A leucine on a helix, with aspartates and arginines close by, marked this site on the target, a HyaD/HybD family hydrogenase maturation endopeptidase from Gammaproteobacteria. The binder was a nanobody, numbered here sequentially rather than by an antibody scheme. All structures and effects below came from computational prediction, so real binding may differ.

Target sequence: MSARAKSIAVVGIGNSLLTDDGAGIHTLERFAEGNTNDDVFCLDGGTVGLALLDRLSDLGGLVALDAMKLGLRPGTVTVLEGEAMDVHLRNQHGSVHEVGLSDLMDALRLRDDLPEKRALIGIEPEDMDWGTQPTMAVTAALPEAAECAHELIRNWRAEPRTGASQ

Starting nanobody: EVQLVESGGGLVQPGGSLTLSCAASGFSLSNYLLAWYRQAPGKKRELVAGVFTTGITYYMDSVKGRFTISRDNAKNSVYLQMNSLRAEDTAVYYCAAKPEGPSSNQYWGQGTLVTVSS

In silico complex, binder last:
């Protein structure tokens, strides 16, 4: 009934005890420091599971933050928006997080809760051994990754709406 | 012709059981997200249970432990076993096949009525 703007979820993914495996969590922390918008909420997704579904309903947008191993230079930030995110998650071959995220996306599709505005922002990891701090390469990338999320959200909110919900 | 056809609905007393079946013709279910939805009178259609292409299942909270979704690729079918039925489970049940990602085609059945009443 309400015509109010829907909330945007920013979900950090990973295990912060495994160095760069926690890149998504660390990016979320950096993003949260700069977030002044009540309609944007941050969610520590941990080791992504279907328990998150109750937190992710009726969204106007979804940003997932994660480590993303693409064979690029460590610390490289990659943004996959919309269909590019979907294709990447269908084709992933090595990340447990991406399997869990793919399952979460499928659950959202089944619930008709998958927002049209969606993206995966990833940082190329260097090391995933035990450790509570990311490598220098990933640490240096956190501000850029967080700014990508802010920019996406600004762009999504500036776009004309297409009408009633489906 | 491409279609999904549900069967197995009917009248059952509280505490009873039913098995819903959904058979696909004209296409293969194997690469689709498969789900059962239900719509009670005056309510929006809601997801009841799903089975992913990976084999993982999802259930709405109120049916966990009572309902089981399964797929049978050899019979090109999806099933919903419903146990310990309650009056609140009364609804028209629909099966659906939804593609992963952006695709043009979802498929829906016509629905089968389940009535739980003494």
């Amino acid at each position: 009934m309400s015509a109010r703007a829907k909330s945007i979820a920013v979900v950090g993914i990973g295990n912060s005890l495994l160095t760069d495996d926690g890149a998504g969590i660390h990016t979320l922390e950096r993003f949260a420091e700069g977030n002044t918008n009540d309609d944007v909420f941050c969610l520590d997704g941990g080791t992504v599971g279907l328990a998150l579904l109750d937190r992710l309903s009726d969204l106007g947008g979804l940003v997932a933050l994660d480590a993303m191993k693409l064979g690029l230079r460590p610390g490289t930030v990659t943004v996959l928006e919309g269909e590019a995110m979907d294709v990447h998650l269908r084709n992933q071959h090595g990340s447990v997080h991406e399997v869990g995220l793919s399952d979460l996306m499928d659950a959202l599709r089944l619930r008709d809760d998958l927002p049209e505005k969606r993206a995966l922002i990833g940082i190329e990891p260097e090391d995933m051994d035990w450790g509570t701090q990311p490598t220098m390469a990933v640490t240096a990338a956190l501000p850029e990754a967080a700014e990508c999320a802010h920019e996406l959200i600004r762009n999504w909110r500036a776009e004309p709406r297409t009408g009633a919900s489906q | 012709e491409v279609q999904l056809v549900e069967s197995g609905g009917g009248l059952v007393q509280p505490g009873g059981s039913l098995t819903l079946s959904c058979a696909a013709s004209g296409f293969s279910l194997s690469n689709y997200l498969l789900a059962w939805y239900r719509q009670a009178p005056g309510k929006k259609r809601e997801l009841v249970a799903g089975v992913f292409t990976t084999g993982i299942t999802y259930y709405m909270d109120s049916v966990k432990g009572r309902f089981t979704i399964s797929r049978d690729n050899a019979k090109n079918s999806v099933y919903l076993q419903m146990n310990s039925l309650r009056a609140e489970d009364t609804a028209v049940y629909y099966c659906a096949a939804k593609p992963e990602g952006p695709s043009s085609n979802q498929y829906w059945g016509q629905g089968t009525l389940v009535t739980v009443s003494s």

That leucine, Leu110, initially lay against the binder's Leu33, Ala35, Leu47, Phe52 and Lys98, and its backbone made a hydrogen bond with framework Tyr37. Each variant was built on and compared with the baseline, meaning the best design up to that point.

Changing Leu33 to Glu, Thr54 to Lys and Lys98 to Gln together was predicted to be strongly deleterious. In the baseline, Leu33 in CDR1 rested against the target's Asp106, Arg109 and Leu110, Thr54 in CDR2 grazed Asp103, and Lys98 in CDR3 formed a salt bridge with Asp112. The variant could not be placed reliably. A carboxylate beside Asp106 may have been repelled, but no single change could be blamed.

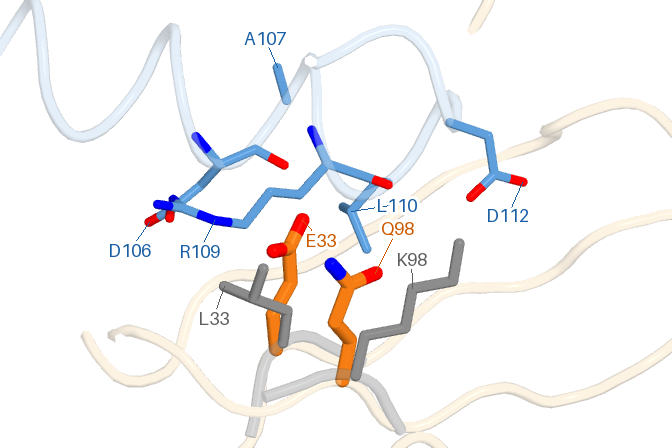
Leu33 to Glu and Lys98 to Gln overlaid on the earlier pose, with old side chains gray, new ones orange, and target residues including Asp106, Leu110 and Asp112 blue. Dashes in these pictures mark polar contacts in a single prediction; the description keeps to bonds found in a majority of the models.

With Pro102 to Gly in CDR3, the modelled interaction got stronger, and this became the baseline. Proline had leaned on the target's Glu83, whereas glycine only brushed Glu83, Asp86 and Arg90. Those contacts hardly explained a gain, though a more flexible backbone may have let the loop settle better.

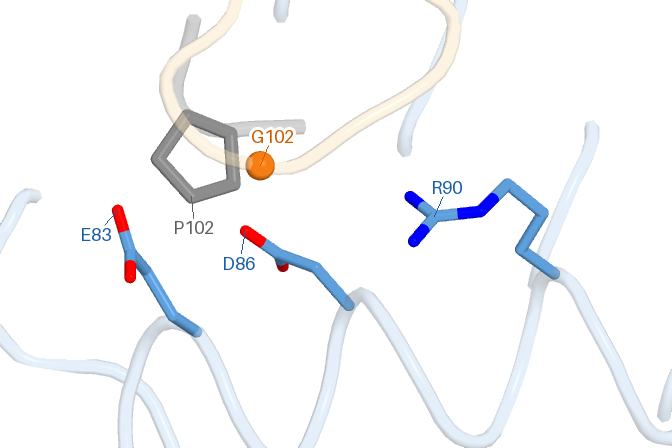
Pro102 to Gly beside the target's Glu83, Asp86 and Arg90.

Taking that position from Gly102 to Arg was expected to reduce affinity sharply. No dependable pose emerged. A long, positive side chain may have been hard to accommodate near the target's Arg90, despite the neighboring acids. Glycine stayed.

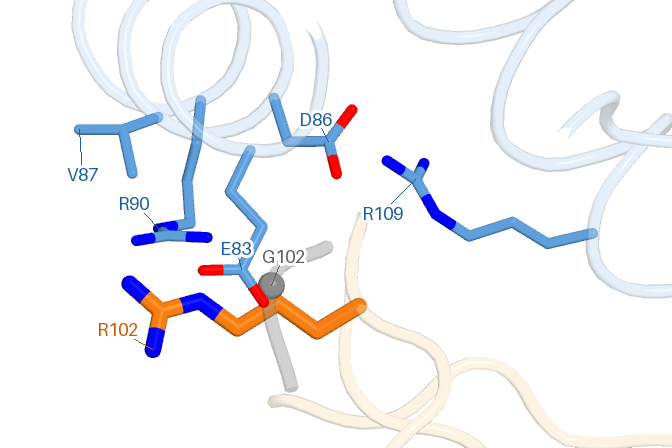
Gly102 to Arg overlaid on the earlier pose, near the target's Glu83, Asp86 and Arg90.

The combination of Ile56 to Asn, Lys98 to Leu and Glu100 to Ser was predicted to stabilize the complex, and all three were kept. Glu100 had sat near the like charge of the target's Asp106; serine hydrogen-bonded to that acid instead and preserved the backbone bond to Arg109. In CDR2, Asn56 turned a glancing contact with the target's Asp103 into a hydrogen bond, and Thr54 gained one too. Leu98 gave up lysine's bonds to the target's Asp112 and Arg109. Offering the aspartates neutral donors plausibly outweighed that loss, although the changes were not tested separately.

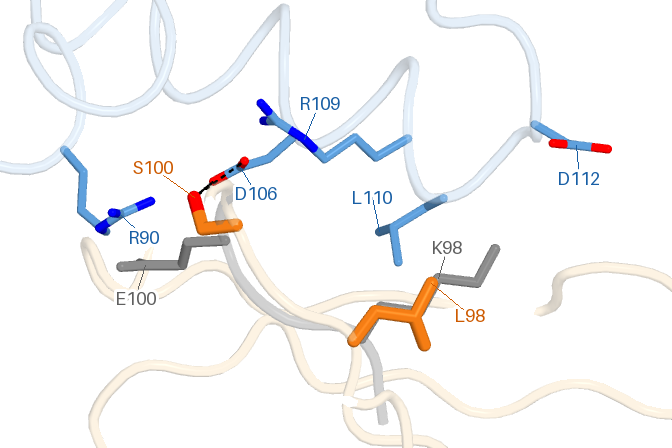
Glu100 to Ser and Lys98 to Leu with the target's Asp106, Arg109, Leu110 and Asp112.

Swapping Leu33 to Ile weakened the modelled interaction, so the baseline stood. Isoleucine still met the target's Asp106 and Leu110 but no longer reached Arg109. Elsewhere, the binder's Tyr58 lost its hydrogen bond to Arg111, and framework Asp61 came close to the target's Asp54, a possible repulsion.

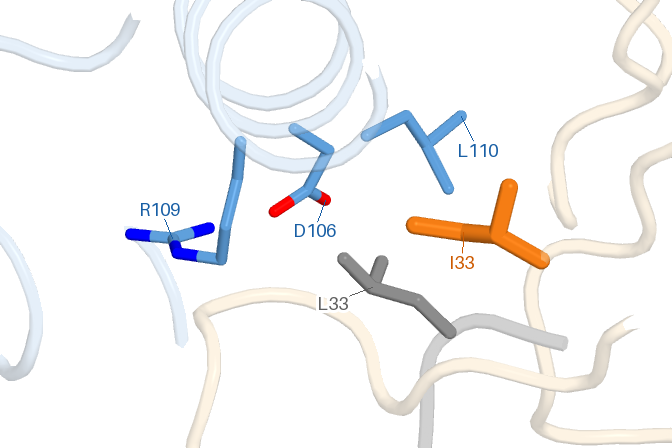
Leu33 to Ile against the target's Asp106, Arg109 and Leu110.

Leu98 to Asp was predicted to destabilize the complex and was dropped. Leucine had only skimmed the target's Arg109 and Leu110, while aspartate formed a salt bridge with the former and pressed against the latter. The cost of stripping water from a charge beside a leucine may have exceeded what the ion pair returned.

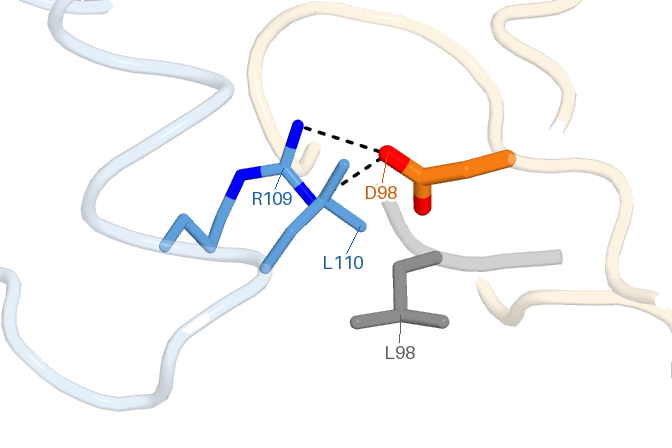
Leu98 to Asp next to the target's Arg109 and Leu110.

Leu33 to Val was expected to enhance affinity and was carried forward. Like isoleucine, valine held the target's Asp106 and Leu110 and let go of Arg109, and the binder's Tyr58 again lost its hydrogen bond, so none of this explained their opposite outcomes. With valine, however, the binder's Ala35 closed onto Leu110 and its Gly101 backbone bonded to Asp106. The smaller side chain perhaps let its neighbors sit closer.

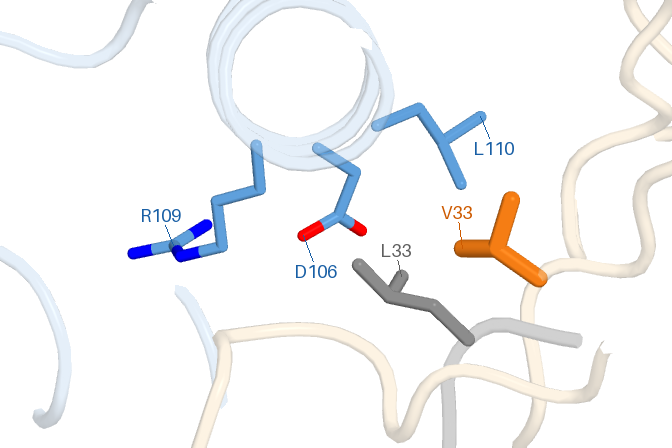
Leu33 to Val against the target's Asp106, Arg109 and Leu110.

Changing Thr54 to Tyr was predicted to be neutral, and threonine remained. The hydrogen bond to the target's Asp103 disappeared, but the ring found Val99, and the binder's Asn56 gained contact with Leu50. It looked like an even trade of polar bonding for packing.

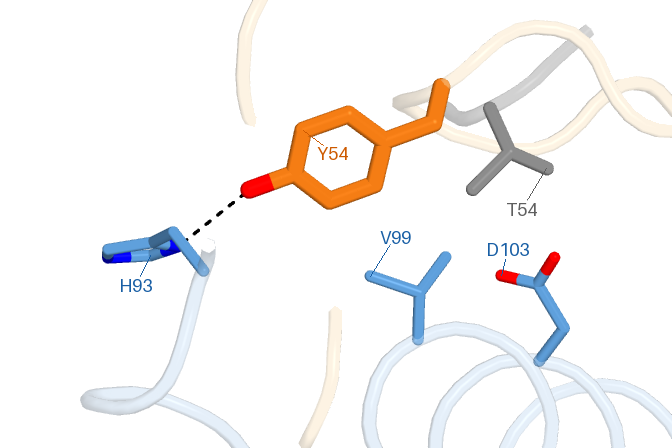
Thr54 to Tyr near the target's His93, Val99 and Asp103.

For Leu98 to Thr, the modelled interaction got weaker, and leucine was retained. By now leucine sat against the target's Leu110, which the shorter, more polar threonine scarcely reached. Together with the aspartate result, this suggested a preference for a hydrophobic partner there.

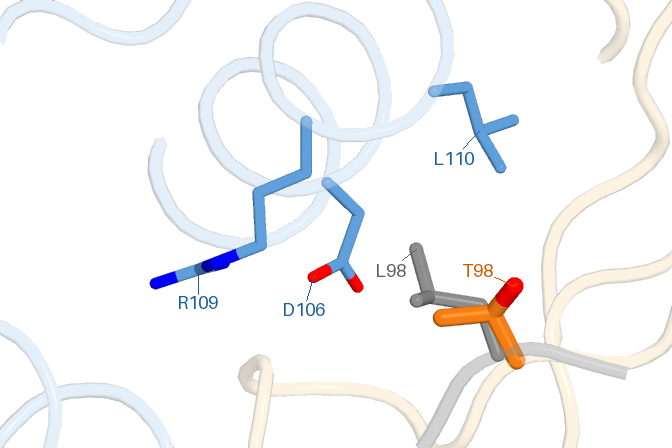
Leu98 to Thr with the target's Asp106, Arg109 and Leu110.

Ser28 to Thr, Asn31 to Asp and Thr54 to Ser were jointly predicted to be beneficial and entered the baseline. Neither CDR1 position, 28 or 31, made a lasting target contact before or after. Ser54 kept the hydrogen bond to the target's Asp103 with less packing, and framework Tyr37 settled against Leu110. These modest differences did not reveal which change mattered.

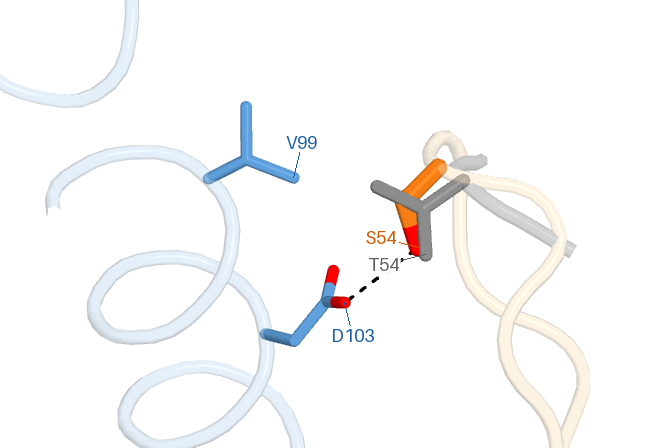
Thr54 to Ser beside the target's Val99 and Asp103.

Ser100 to Leu was predicted to destabilize the complex severely and was discarded. Leucine lay against the target's Arg90 but could not replace serine's hydrogen bond to Asp106. Its neighbor Gly101 also lost backbone bonds to Arg90 and Asp106, so the small hydroxyl side chain seemed to support a wider polar network.

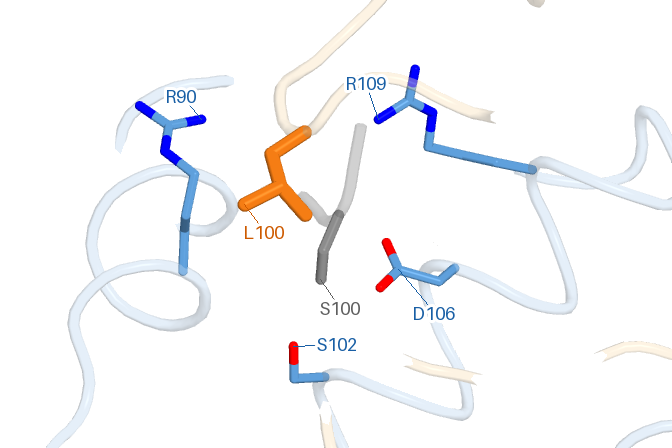
Ser100 to Leu among the target's Arg90, Asp106 and Arg109.

Changing Gly101 to Asp was expected to reduce affinity, leaving the baseline as it was. The glycine backbone had hydrogen-bonded to the target's Arg90, Asp106 and Arg109. Aspartate exchanged those bonds for a salt bridge with Arg90, and the binder's Ser100 lost its hold on Asp106. The charge pair apparently could not compensate.

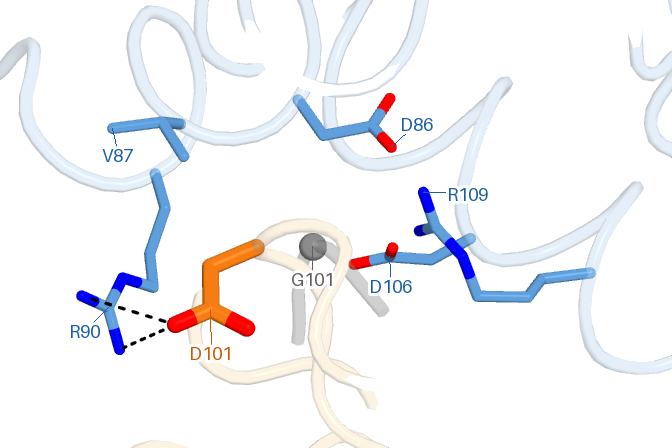
Gly101 to Asp among the target's Arg90, Asp106 and Arg109.

With Gly101 to Glu, the modelled interaction got much weaker, and glycine again stayed. The same backbone bonds vanished, and glutamate made only fleeting contact with the target's Arg90. The absence of a compensating salt bridge may explain why it fared worse than aspartate.

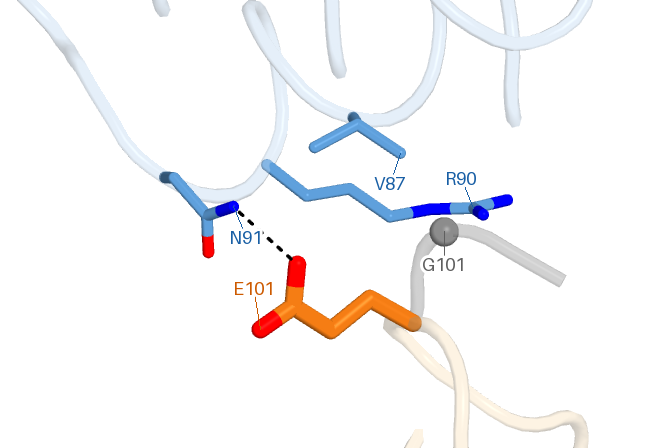
Gly101 to Glu, with the old binder overlaid on the new pose, near the target's Val87, Arg90 and Asn91.

A variant combining Ser54 to Asn, Tyr58 to Phe and Leu98 to Phe was predicted to be highly deleterious and was set aside. Phe58 extended its contacts from the target's Leu53 to Leu50 and Ala107, but Asn54 lost the hydrogen bond to Asp103. Phe98 kept Leu110 while losing Asp106 and Arg109, and the binder's Ala35, Tyr37 and Phe52 all stopped packing against Leu110. The bulkier ring at 98 might have pried that cluster open, though its effect was not isolated.

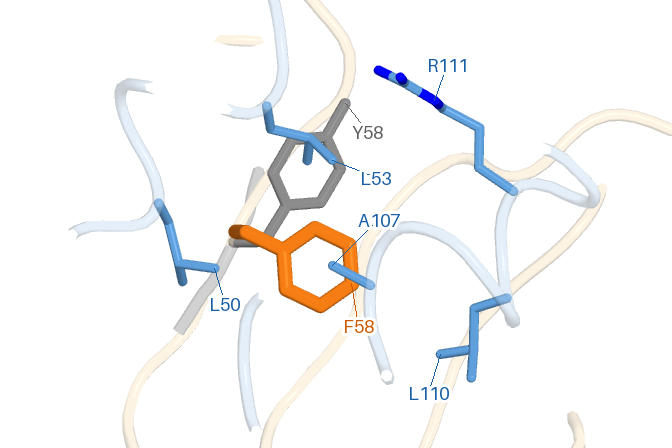
Tyr58 to Phe with the target's Leu50, Leu53 and Ala107.

Together, Phe52 to Arg, Tyr58 to Val and Gly102 to Trp were expected to reduce affinity greatly and were not adopted. Phe52 had spanned the target's Leu50, Asp103, Asp106, Ala107 and Leu110, Tyr58 had covered Leu53, and Gly102 had lightly met Arg90, Asp106 and Arg109. With no trustworthy pose for the variant, lost aromatic packing and a crowded CDR3 both remained possible causes.

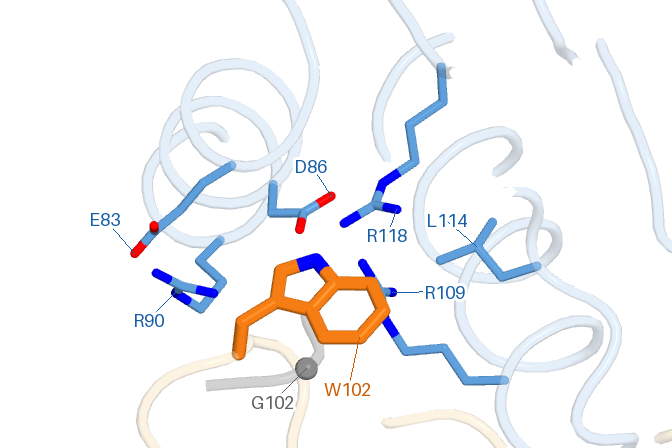
Gly102 to Trp overlaid on the earlier pose, near the target's Asp86, Arg90 and Arg109.

The best design overall therefore carried Thr28, Asp31, Val33, Ser54, Asn56, Leu98, Ser100 and Gly102. Its interface was confidently modelled, and its predicted interaction was far stronger than that of the starting nanobody.

Final sequence: EVQLVESGGGLVQPGGSLTLSCAASGFTLSDYVLAWYRQAPGKKRELVAGVFTSGNTYYMDSVKGRFTISRDNAKNSVYLQMNSLRAEDTAVYYCAALPSGGSSNQYWGQGTLVTVSS

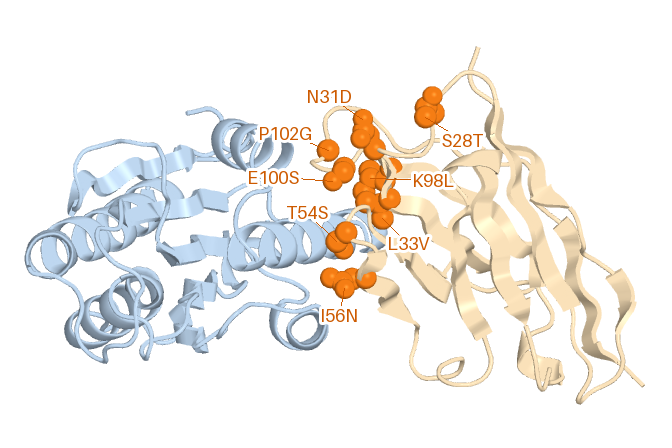
The whole final complex, with the target pale blue, the binder pale orange and side chains that differ from the start as orange spheres.

The predictions favored a binder that enclosed the target's Leu110 with Val33, Ala35, Tyr37, Leu47, Phe52 and Leu98, while Tyr58 covered Leu53. A small aliphatic side chain suited position 33, and a medium hydrophobic one suited 98. Facing the target's acids, they favored compact neutral donors: Ser100 for Asp106, and Asn56 and Ser54 for Asp103, although position 54 also tolerated tyrosine. Glycine did best at 101, where the backbone did the bonding, and at 102.

The changes to avoid, by the same predictions, were bulk at binder positions 100 to 102, acids close to the target's Asp106, and new salt bridges that came at the price of backbone hydrogen bonds or put a charge against Leu110.